Engineer: The target is the bacterial DNA mismatch endonuclease Vsr: MADIKGKDTKPEMILRKGLHRLGFRYRLHDRNLPGKPDMVFPRYKAVIFAYGCFWNGHSCHLFKWPSSSEEIWHTKIERNMKVDKQNIIWLQEMGWRTGIVWECALKGKYKINREEVIELCAQWLQTTDMTSIEIGGQC

The starting binder is a nanobody, numbered sequentially: DVQLVESGGGLVQPGGSLRLSCAASESIDSRKLMAWYRQGPGEQRELVAVILGEHYSLYADSVKGRFTISRDNAKNMVYLLMSNLRPEDTAVYYCNRTRRPPWGQGTQVTVSS

Here is the predicted structure of the unmutated complex.
Amino acid sequence: MADIKGKDTKPEMILRKGLHRLGFRYRLHDRNLPGKPDMVFPRYKAVIFAYGCFWNGHSCHLFKWPSSSEEIWHTKIERNMKVDKQNIIWLQEMGWRTGIVWECALKGKYKINREEVIELCAQWLQTTDMTSIEIGGQC
Amino acid sequence: DVQLVESGGGLVQPGGSLRLSCAASESIDSRKLMAWYRQGPGEQRELVAVILGEHYSLYADSVKGRFTISRDNAKNMVYLLMSNLRPEDTAVYYCNRTRRPPWGQGTQVTVSS
């Protein structure tokens, strides 16, 4: 019996495969763009990031601030949050539309059905009157 | 298949309000995406608002702050509350789960003095 479903557990891979199946084509991790977005869609002047909730400091059930005794983690997370915010600003100033899909949208207790997340991204990509999108889990 | 019927359109003056309704022929899972689109004269159909689950909504920049999408899963209804309407909001409004056929008849909204 083939186990074909376990391979799509990583949020970035779920998005890439889903959007490709719907006919979207993209570049991966363009080094010339702020933040090296996980997916770059030049046809739509849009980028999508697949953010980890812990490392990027998302306000959700998957994120908890480390204890004060782990001050180095606080510093790393705060730096990542600042860098992420700045990268989004720079991308938008360059004319890019920016999308964020948080880990909690695709994993954990409040995850959304992956086909719905993929469809939402597809509709956003095709809608230039939507500058940005941010998708998190439904808690 | 699920049939979607739009209603609530009409003629309204600038600054006015309308509430559009989308009735589904079958129960709609509250965790599934529902959306409103509109097509103005001579224009392509465009996405206006999306609701996913109970609390996630997304709006076209041109309507953000003026339109509110909501749903009532017990009644199999999706709504678009439109306020501070402008002439450029004149269009036929459609609800759908995707940007693809089939489409309903739509409901005409005309904003004119």
């Amino acid at each position: 019996m083939a186990d074909i479903k376990g391979k799509d557990t990583k949020p970035e891979m779920i998005l890439r495969k889903g959007l490709h199946r719907l006919g979207f084509r993209y570049r991966l991790h363009d080094r010339n763009l702020p933040g090296k977005p996980d997916m770059v869609f030049p046809r739509y002047k849009a980028v999508i990031f697949a953010y980890g909730c812990f490392w990027n400091g998302h306000s959700c059930h998957l994120f908890k601030w480390p204890s004060s005794s782990e001050e180095i983690w606080h510093t790393k997370i705060e730096r990542n949050m600042k860098v992420d915010k700045q990268n989004i600003i720079w991308l938008q100033e360059m004319g890019w539309r920016t999308g964020i899909v948080w880990e909690c949208a695709l994993k954990g207790k409040y995850k959304i059905n992956r086909e719905e997340v993929i469809e939402l991204c597809a509709q956003w990509l095709q809608t230039t009157d939507m500058t940005s999108i941010e998708i998190g889990g439904q808690c | 298949d699920v049939q979607l019927v739009e209603s609530g359109g009409g003629l309204v003056q600038p600054g006015g309000s309308l509430r559009l309704s989308c009735a589904a022929s079958e129960s709609i899972d509250s965790r599934k995406l529902m959306a409103w689109y509109r097509q103005g004269p001579g224009e392509q159909r465009e996405l206006v608002a999306v609701i996913l689950g109970e609390h996630y909504s997304l709006y076209a920049d041109s309507v953000k702050g003026r339109f509110t999408i909501s749903r009532d899963n017990a009644k199999n209804m999706v709504y678009l509350l439109m306020s501070n309407l402008r002439p450029e909001d004149t269009a036929v409004y459609y609800c759908n789960r995707t940007r693809r056929p089939p489409w309903g008849q739509g409901t005409q909204v005309t904003v004119s003095s």

Analyst: All structures and effects here come from computational prediction, and none is confirmed by experiment.

Engineer: The first candidate changes the binder's L to N at position 52, in CDR2, where leucine packs against target I112 and E116. Which is predicted to bind more tightly, this or the start?

Analyst: The start, by far. The candidate has no reliable pose. A polar amide probably suits the greasy surface of target I112 poorly.

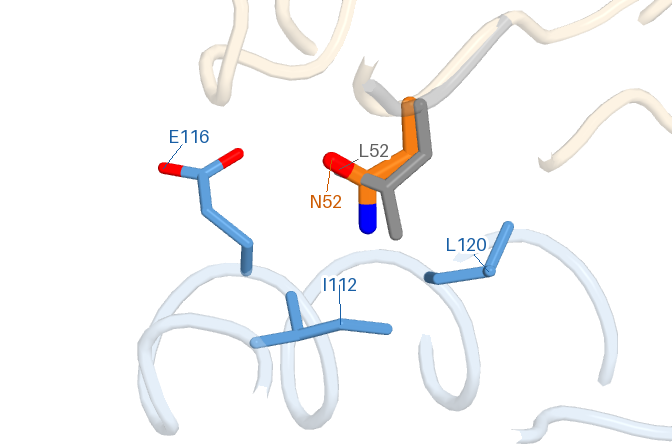
L to N at position 52, overlaid on the earlier pose, with the old side chain gray, the new one orange and target I112, E116 and L120 blue. Throughout, dashed lines are the polar contacts of just the one model drawn; some don't hold up in repeat predictions, and the text doesn't count them.

Engineer: Next are G to D at position 53 and Y to S at position 56, in CDR2. G53 grazes target Q138; Y56 packs against target L120, E134 and I135 and hydrogen-bonds to E134's backbone. Help, hindrance or neither?

Analyst: A predicted hindrance, so the start remains the current lead. D53 hydrogen-bonds to target Q138, but S56 only brushes that residue. The gain may not cover the tyrosine's lost contacts, though the mutations aren't separated.

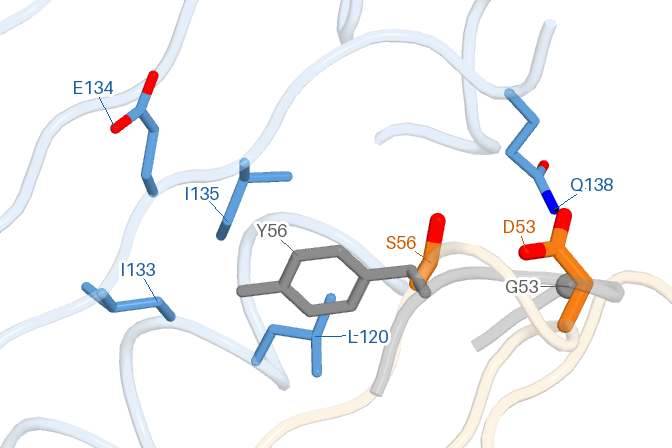
The mutations at positions 53 and 56, with target L120, E134, I135 and Q138.

Engineer: Take L to F at position 58, Y to G at position 59 and, in CDR3, R to Q at position 100. L58 rests on target M130 and I133, Y59 grazes M130, and R100 forms a salt bridge with target E119. Does the modelled hold change?

Analyst: Yes, it weakens. F58 adds packing on target E134, but Q100 has no steady contact and binder Y56 leaves target L120 and E134. Glycine might also loosen the binder's strand; no single cause stands out.

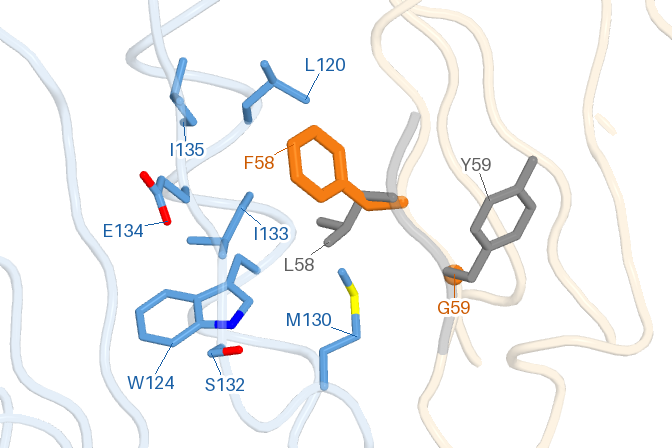
The mutations at positions 58 and 59, with target M130, I133 and E134.

Engineer: Should Y to P at position 56 bind worse than the current lead? That is the tyrosine lying across target L120, E134 and I135.

Analyst: Yes, far worse in the prediction. P56 has no stable contact, and binder A60 and D61 lose contacts at the target's D129–T131 loop. Proline's rigid backbone plausibly distorts CDR2.

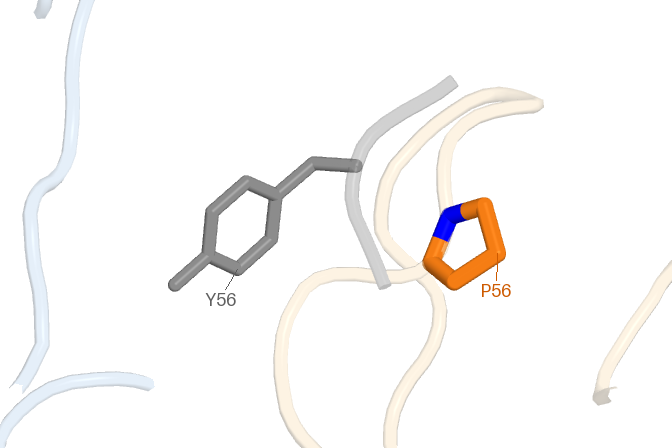
Y to P at position 56, with the old binder overlaid on the new pose and no target residue close enough to draw.

Engineer: Now K to A at position 32 and L to I at position 33, in CDR1, plus T to L at position 98, in CDR3. K32 packs on target E116, L33 bonds to E116 through its backbone and touches target L120, and T98 meets target E119. Which design is predicted to bind tighter?

Analyst: The candidate, which becomes the current lead with all three mutations. A32 hardly reaches target E116, but I33 packs on I112, E116 and L120, while L98 spans E119, L120 and Q123. Broader nonpolar coverage of this target helix is a likely reason, though credit can't be divided.

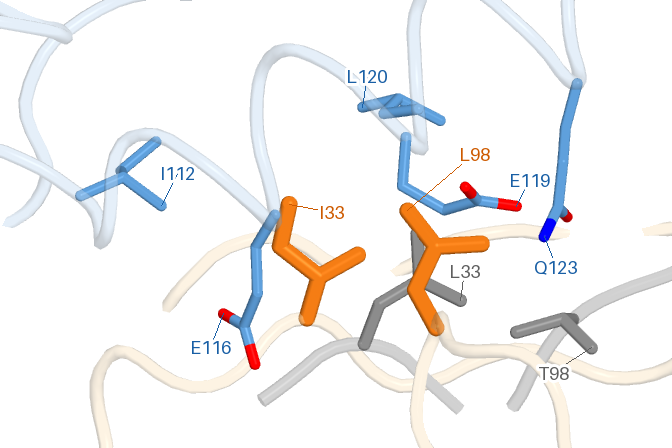
The mutations at positions 33 and 98, with target I112, E116, E119, L120 and Q123.

Engineer: What is your verdict on R to M at position 31 with Y to L at position 59? R31, in CDR1, skims target K109, K111, I112, E116 and Q138; Y59 skims target D129 and M130.

Analyst: No real predicted difference, so neither is kept. M31 packs on target Q138 and L59 only grazes M130. Both old side chains are peripheral, so perhaps little is at stake.

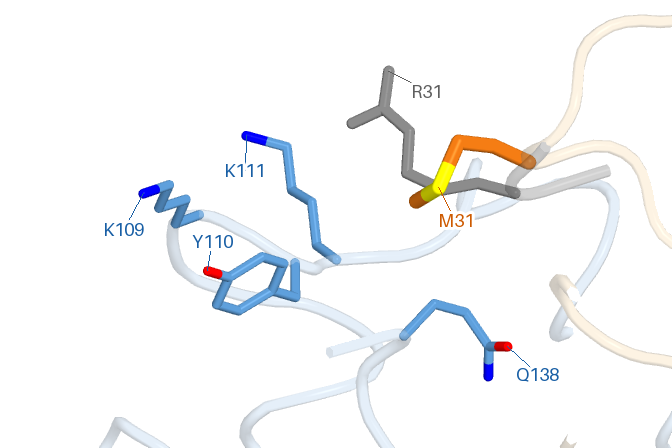
R to M at position 31, with target K109, K111 and Q138.

Engineer: If we swap R to F at position 31 alone, replacing those same light contacts, does the hold differ?

Analyst: Yes, it is predicted to slip. F31 finds no steady partner, while binder I33 leaves target I112 and binder L52 leaves target Q138. The ring may unsettle its neighbors, but the contacts don't show how.

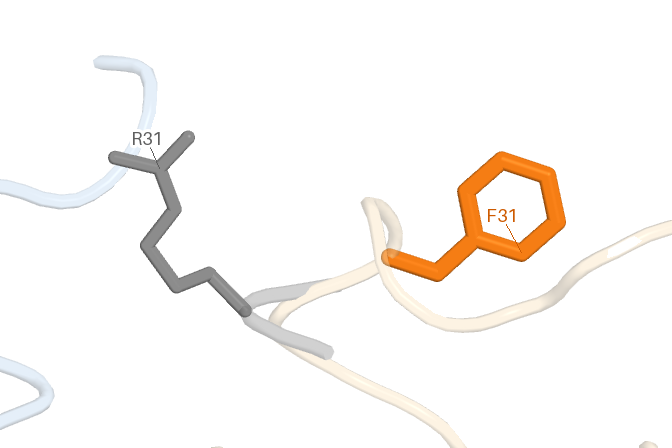
R to F at position 31, with the old binder overlaid on the new pose and no target residue within drawing range.

Engineer: Should we expect worse binding from L to F at position 98? The leucine lies against target E119, L120 and Q123.

Analyst: Yes, much worse, and the prediction yields no trustworthy pose. The site probably accommodates leucine but not a larger, rigid ring.

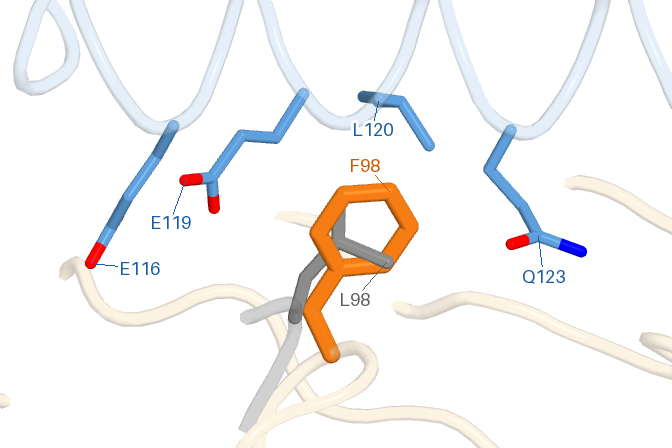
L to F at position 98, with target E116, E119, L120 and Q123.

Engineer: Compare R to E at position 31 plus Y to W at position 59 with the current lead, where both residues only skim the target. Which should bind tighter?

Analyst: The current lead, by a wide predicted margin. E31 grazes target E116 and W59 grazes target M130. Repulsion between the glutamates or tryptophan's bulk could matter, but such faint contacts don't explain so large a drop.

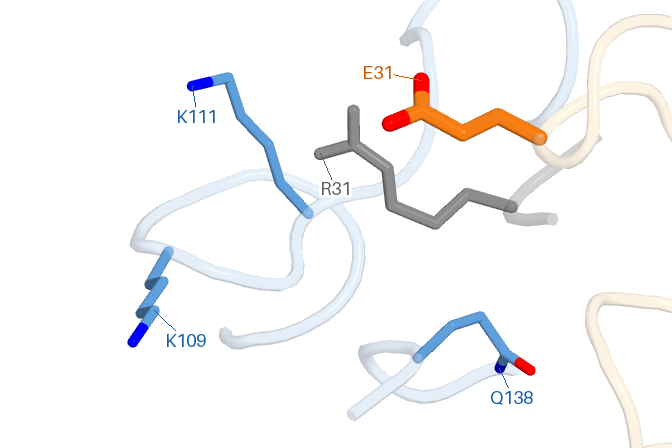
R to E at position 31, with target K109, K111 and Q138.

Engineer: Consider L to V at position 52 with Y to R at position 56. L52 now packs on target L120, I135 and Q138, and Y56 packs on target E134 and bonds to its backbone. Help or hindrance?

Analyst: Neither, by prediction, so the current lead stays. V52 packs on target I112, R56 scarcely reaches E134, and binder G53 gains a backbone hydrogen bond to target Q138. Valine keeps position 52 nonpolar, which may be why it is tolerated where asparagine isn't.

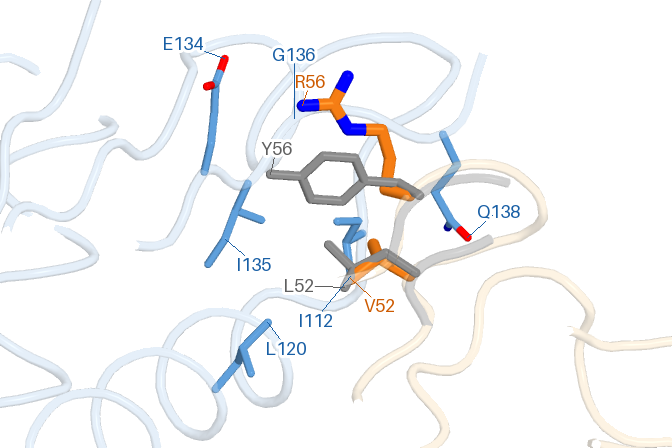
The mutations at positions 52 and 56, with target I112, L120, E134, I135 and Q138.

Engineer: Does G to S at position 53 alter the modelled hold? Glycine makes only glancing contact with target Q138.

Analyst: Yes, it holds better, and this becomes the current lead. S53 packs against target Q138 and hydrogen-bonds to it, though binder I33 loses packing on target I112 and L120. A small hydroxyl side chain seems well matched to the exposed glutamine.

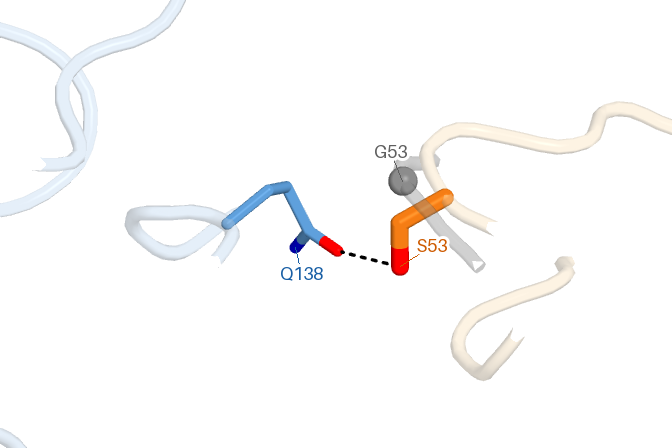
G to S at position 53, with target Q138.

Engineer: Should Y to N at position 56 with L to N at position 58 bind worse? Y56 bonds to target E134's backbone and touches Q138; L58 packs on target I133.

Analyst: No, it is predicted to bind better, and both mutations join the current lead. N56 hydrogen-bonds to target G136's backbone, and N58 to E134's while still packing on I133. Binder I33 regains its packing, though S53 loses its hydrogen bond. Short amides likely suit the exposed backbone along this target strand.

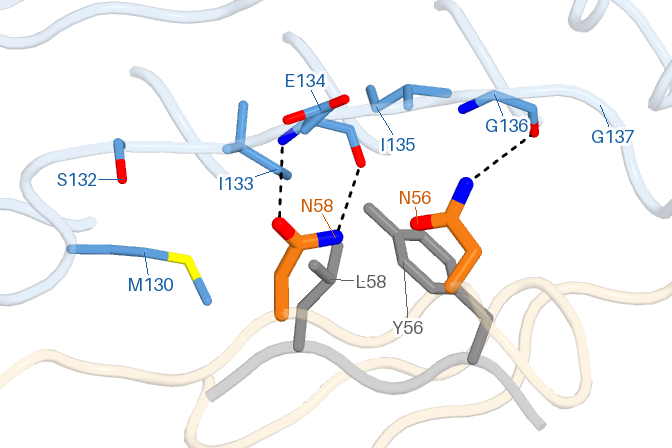
The asparagines at positions 56 and 58, with target I133, E134, I135 and G136.

Engineer: Next are S to N at position 53 and N to L at position 58. S53 packs on target Q138; N58 touches target I133 and bonds to E134's backbone. Which design has the tighter predicted binding?

Analyst: The current lead. N53 only brushes target G137 and Q138. L58 packs on target L120 and I133, but its side chain cannot hydrogen-bond. Either loss could be responsible.

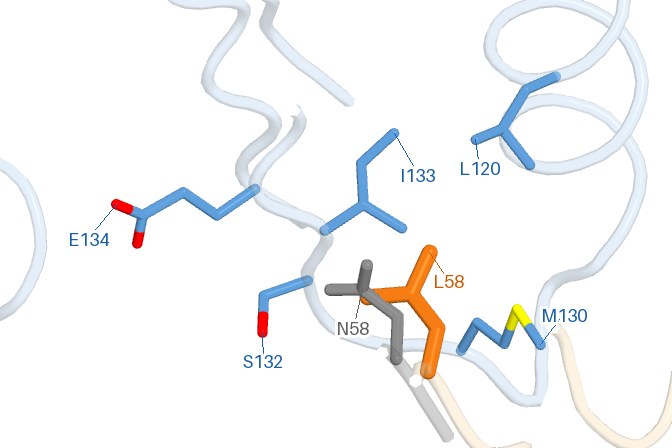
N to L at position 58, with target L120, I133 and E134.

Engineer: Your verdict on I to L at position 28, R to K at position 31 and H to S at position 55? I28 in CDR1 and H55 in CDR2 lack steady contacts; R31 now packs on target Q138 and bonds to it through the binder backbone.

Analyst: Neither help nor hindrance is predicted, and none is kept. K31 preserves the contacts and the charge, while L28 and S55 stay unengaged, so the target presumably meets much the same surface.

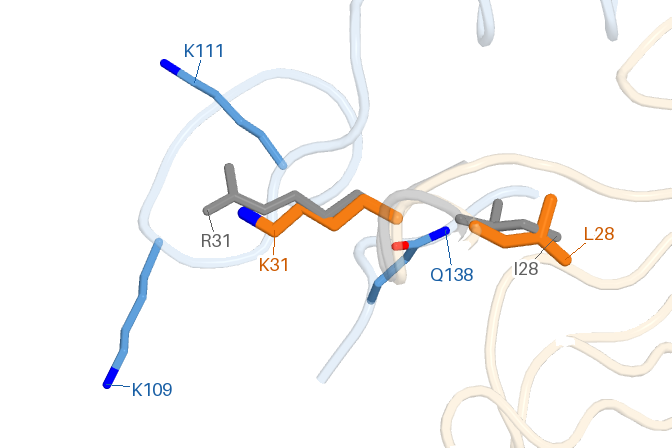
The mutations at positions 28 and 31, with target K109, K111 and Q138.

Engineer: With I to S at position 33, does the grip change? Isoleucine packs on target I112, E116 and L120, and its backbone bonds to E116.

Analyst: Yes, the predicted grip weakens. S33 keeps the backbone bond but none of the packing, suggesting that this patch needs nonpolar bulk.

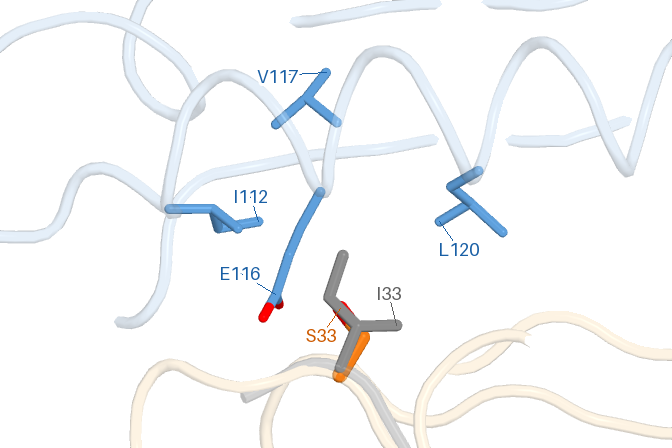
I to S at position 33, with target I112, E116 and L120.

Engineer: Should H to D at position 55 with R to K at position 100 bind worse? H55 has no steady partner, and R100 now forms a salt bridge with target E116.

Analyst: No, about the same in the prediction, so the current lead stands. Neither new residue makes steady contact. The bridge seems dispensable, perhaps because binder R97 also pairs with target E116.

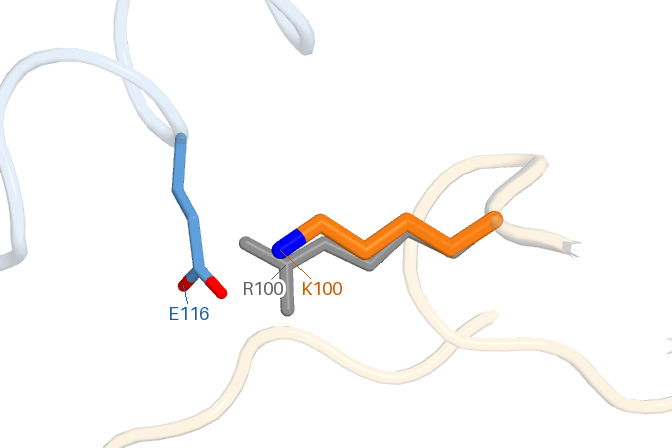
R to K at position 100, with target E116.

Engineer: Compare Y to F at position 59, where tyrosine just brushes target M130, with the current lead. Which should bind tighter?

Analyst: Neither; the predictions look equivalent, and tyrosine stays. F59 brushes target M130 too, so the hydroxyl apparently adds little.

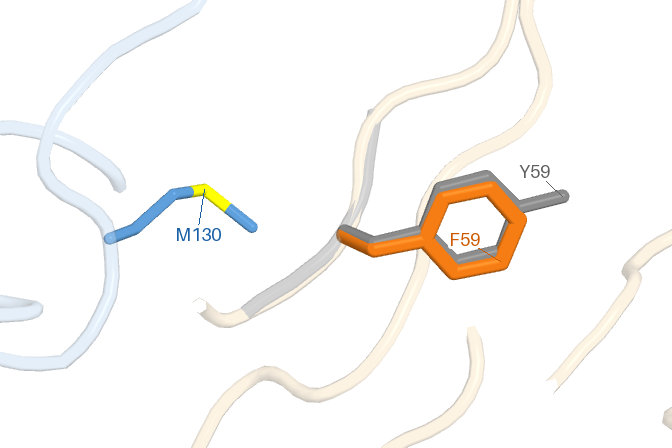
Y to F at position 59, with target M130.

Engineer: What about R to Y at position 31 with R to N at position 97, in CDR3? R31 engages target Q138, and R97 forms a salt bridge with target E116. Help, hindrance or neither?

Analyst: Neither, as modelled, so they aren't adopted. Y31 only grazes target E116, but N97 hydrogen-bonds to it, and binder A32 picks up target I112 and Q138. These contacts may offset the losses.

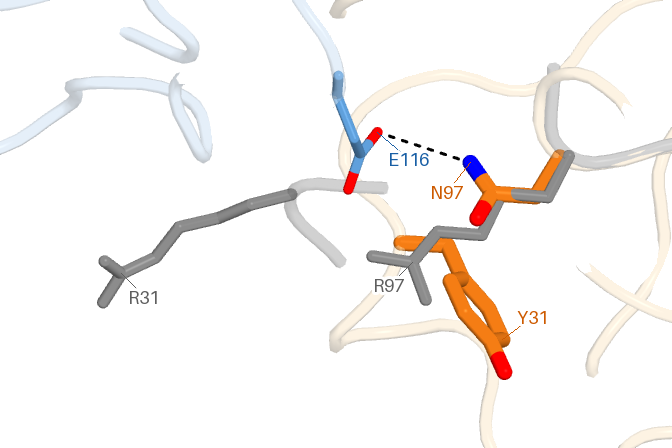
The mutations at positions 31 and 97, with target E116 and the old binder overlaid on the new pose.

Engineer: Which design is best overall?

Analyst: The one carrying A32, I33, S53, N56, N58 and L98. It is predicted to bind far better than the start, with a confidently modelled interface: DVQLVESGGGLVQPGGSLRLSCAASESIDSRAIMAWYRQGPGEQRELVAVILSEHNSNYADSVKGRFTISRDNAKNMVYLLMSNLRPEDTAVYYCNRLRRPPWGQGTQVTVSS

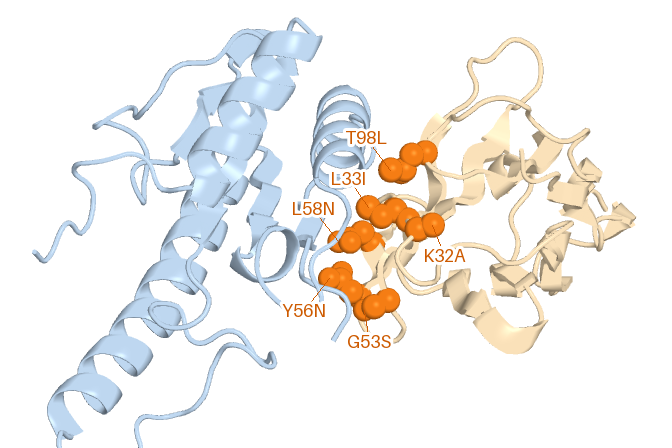
The whole final complex, with the target pale blue, the binder pale orange and side chains that differ from the start as orange spheres.

Engineer: What does this target want from a binder?

Analyst: The predictions favor aliphatic side chains at binder positions 33, 52 and 98, covering target I112 and the helix face around L120. They favor serine at 53 beside target Q138, and asparagines at 56 and 58, as a pair, bonding to the backbone of target G136 and E134.

Binder framework residues A60, D61 and S62 hold the target's D129–T131 loop, and binder Y37 bonds to target Q123, though no candidate mutates them. Binder R97 and R100 pair with target E116, yet each can be replaced in some combination without predicted cost.

The predictions disfavor serine at 33, asparagine at 52, proline at 56 and phenylalanine at 31 or 98. Glutamate at 31 with tryptophan at 59 also fares very poorly, so even lightly touching positions call for care with charge and bulk.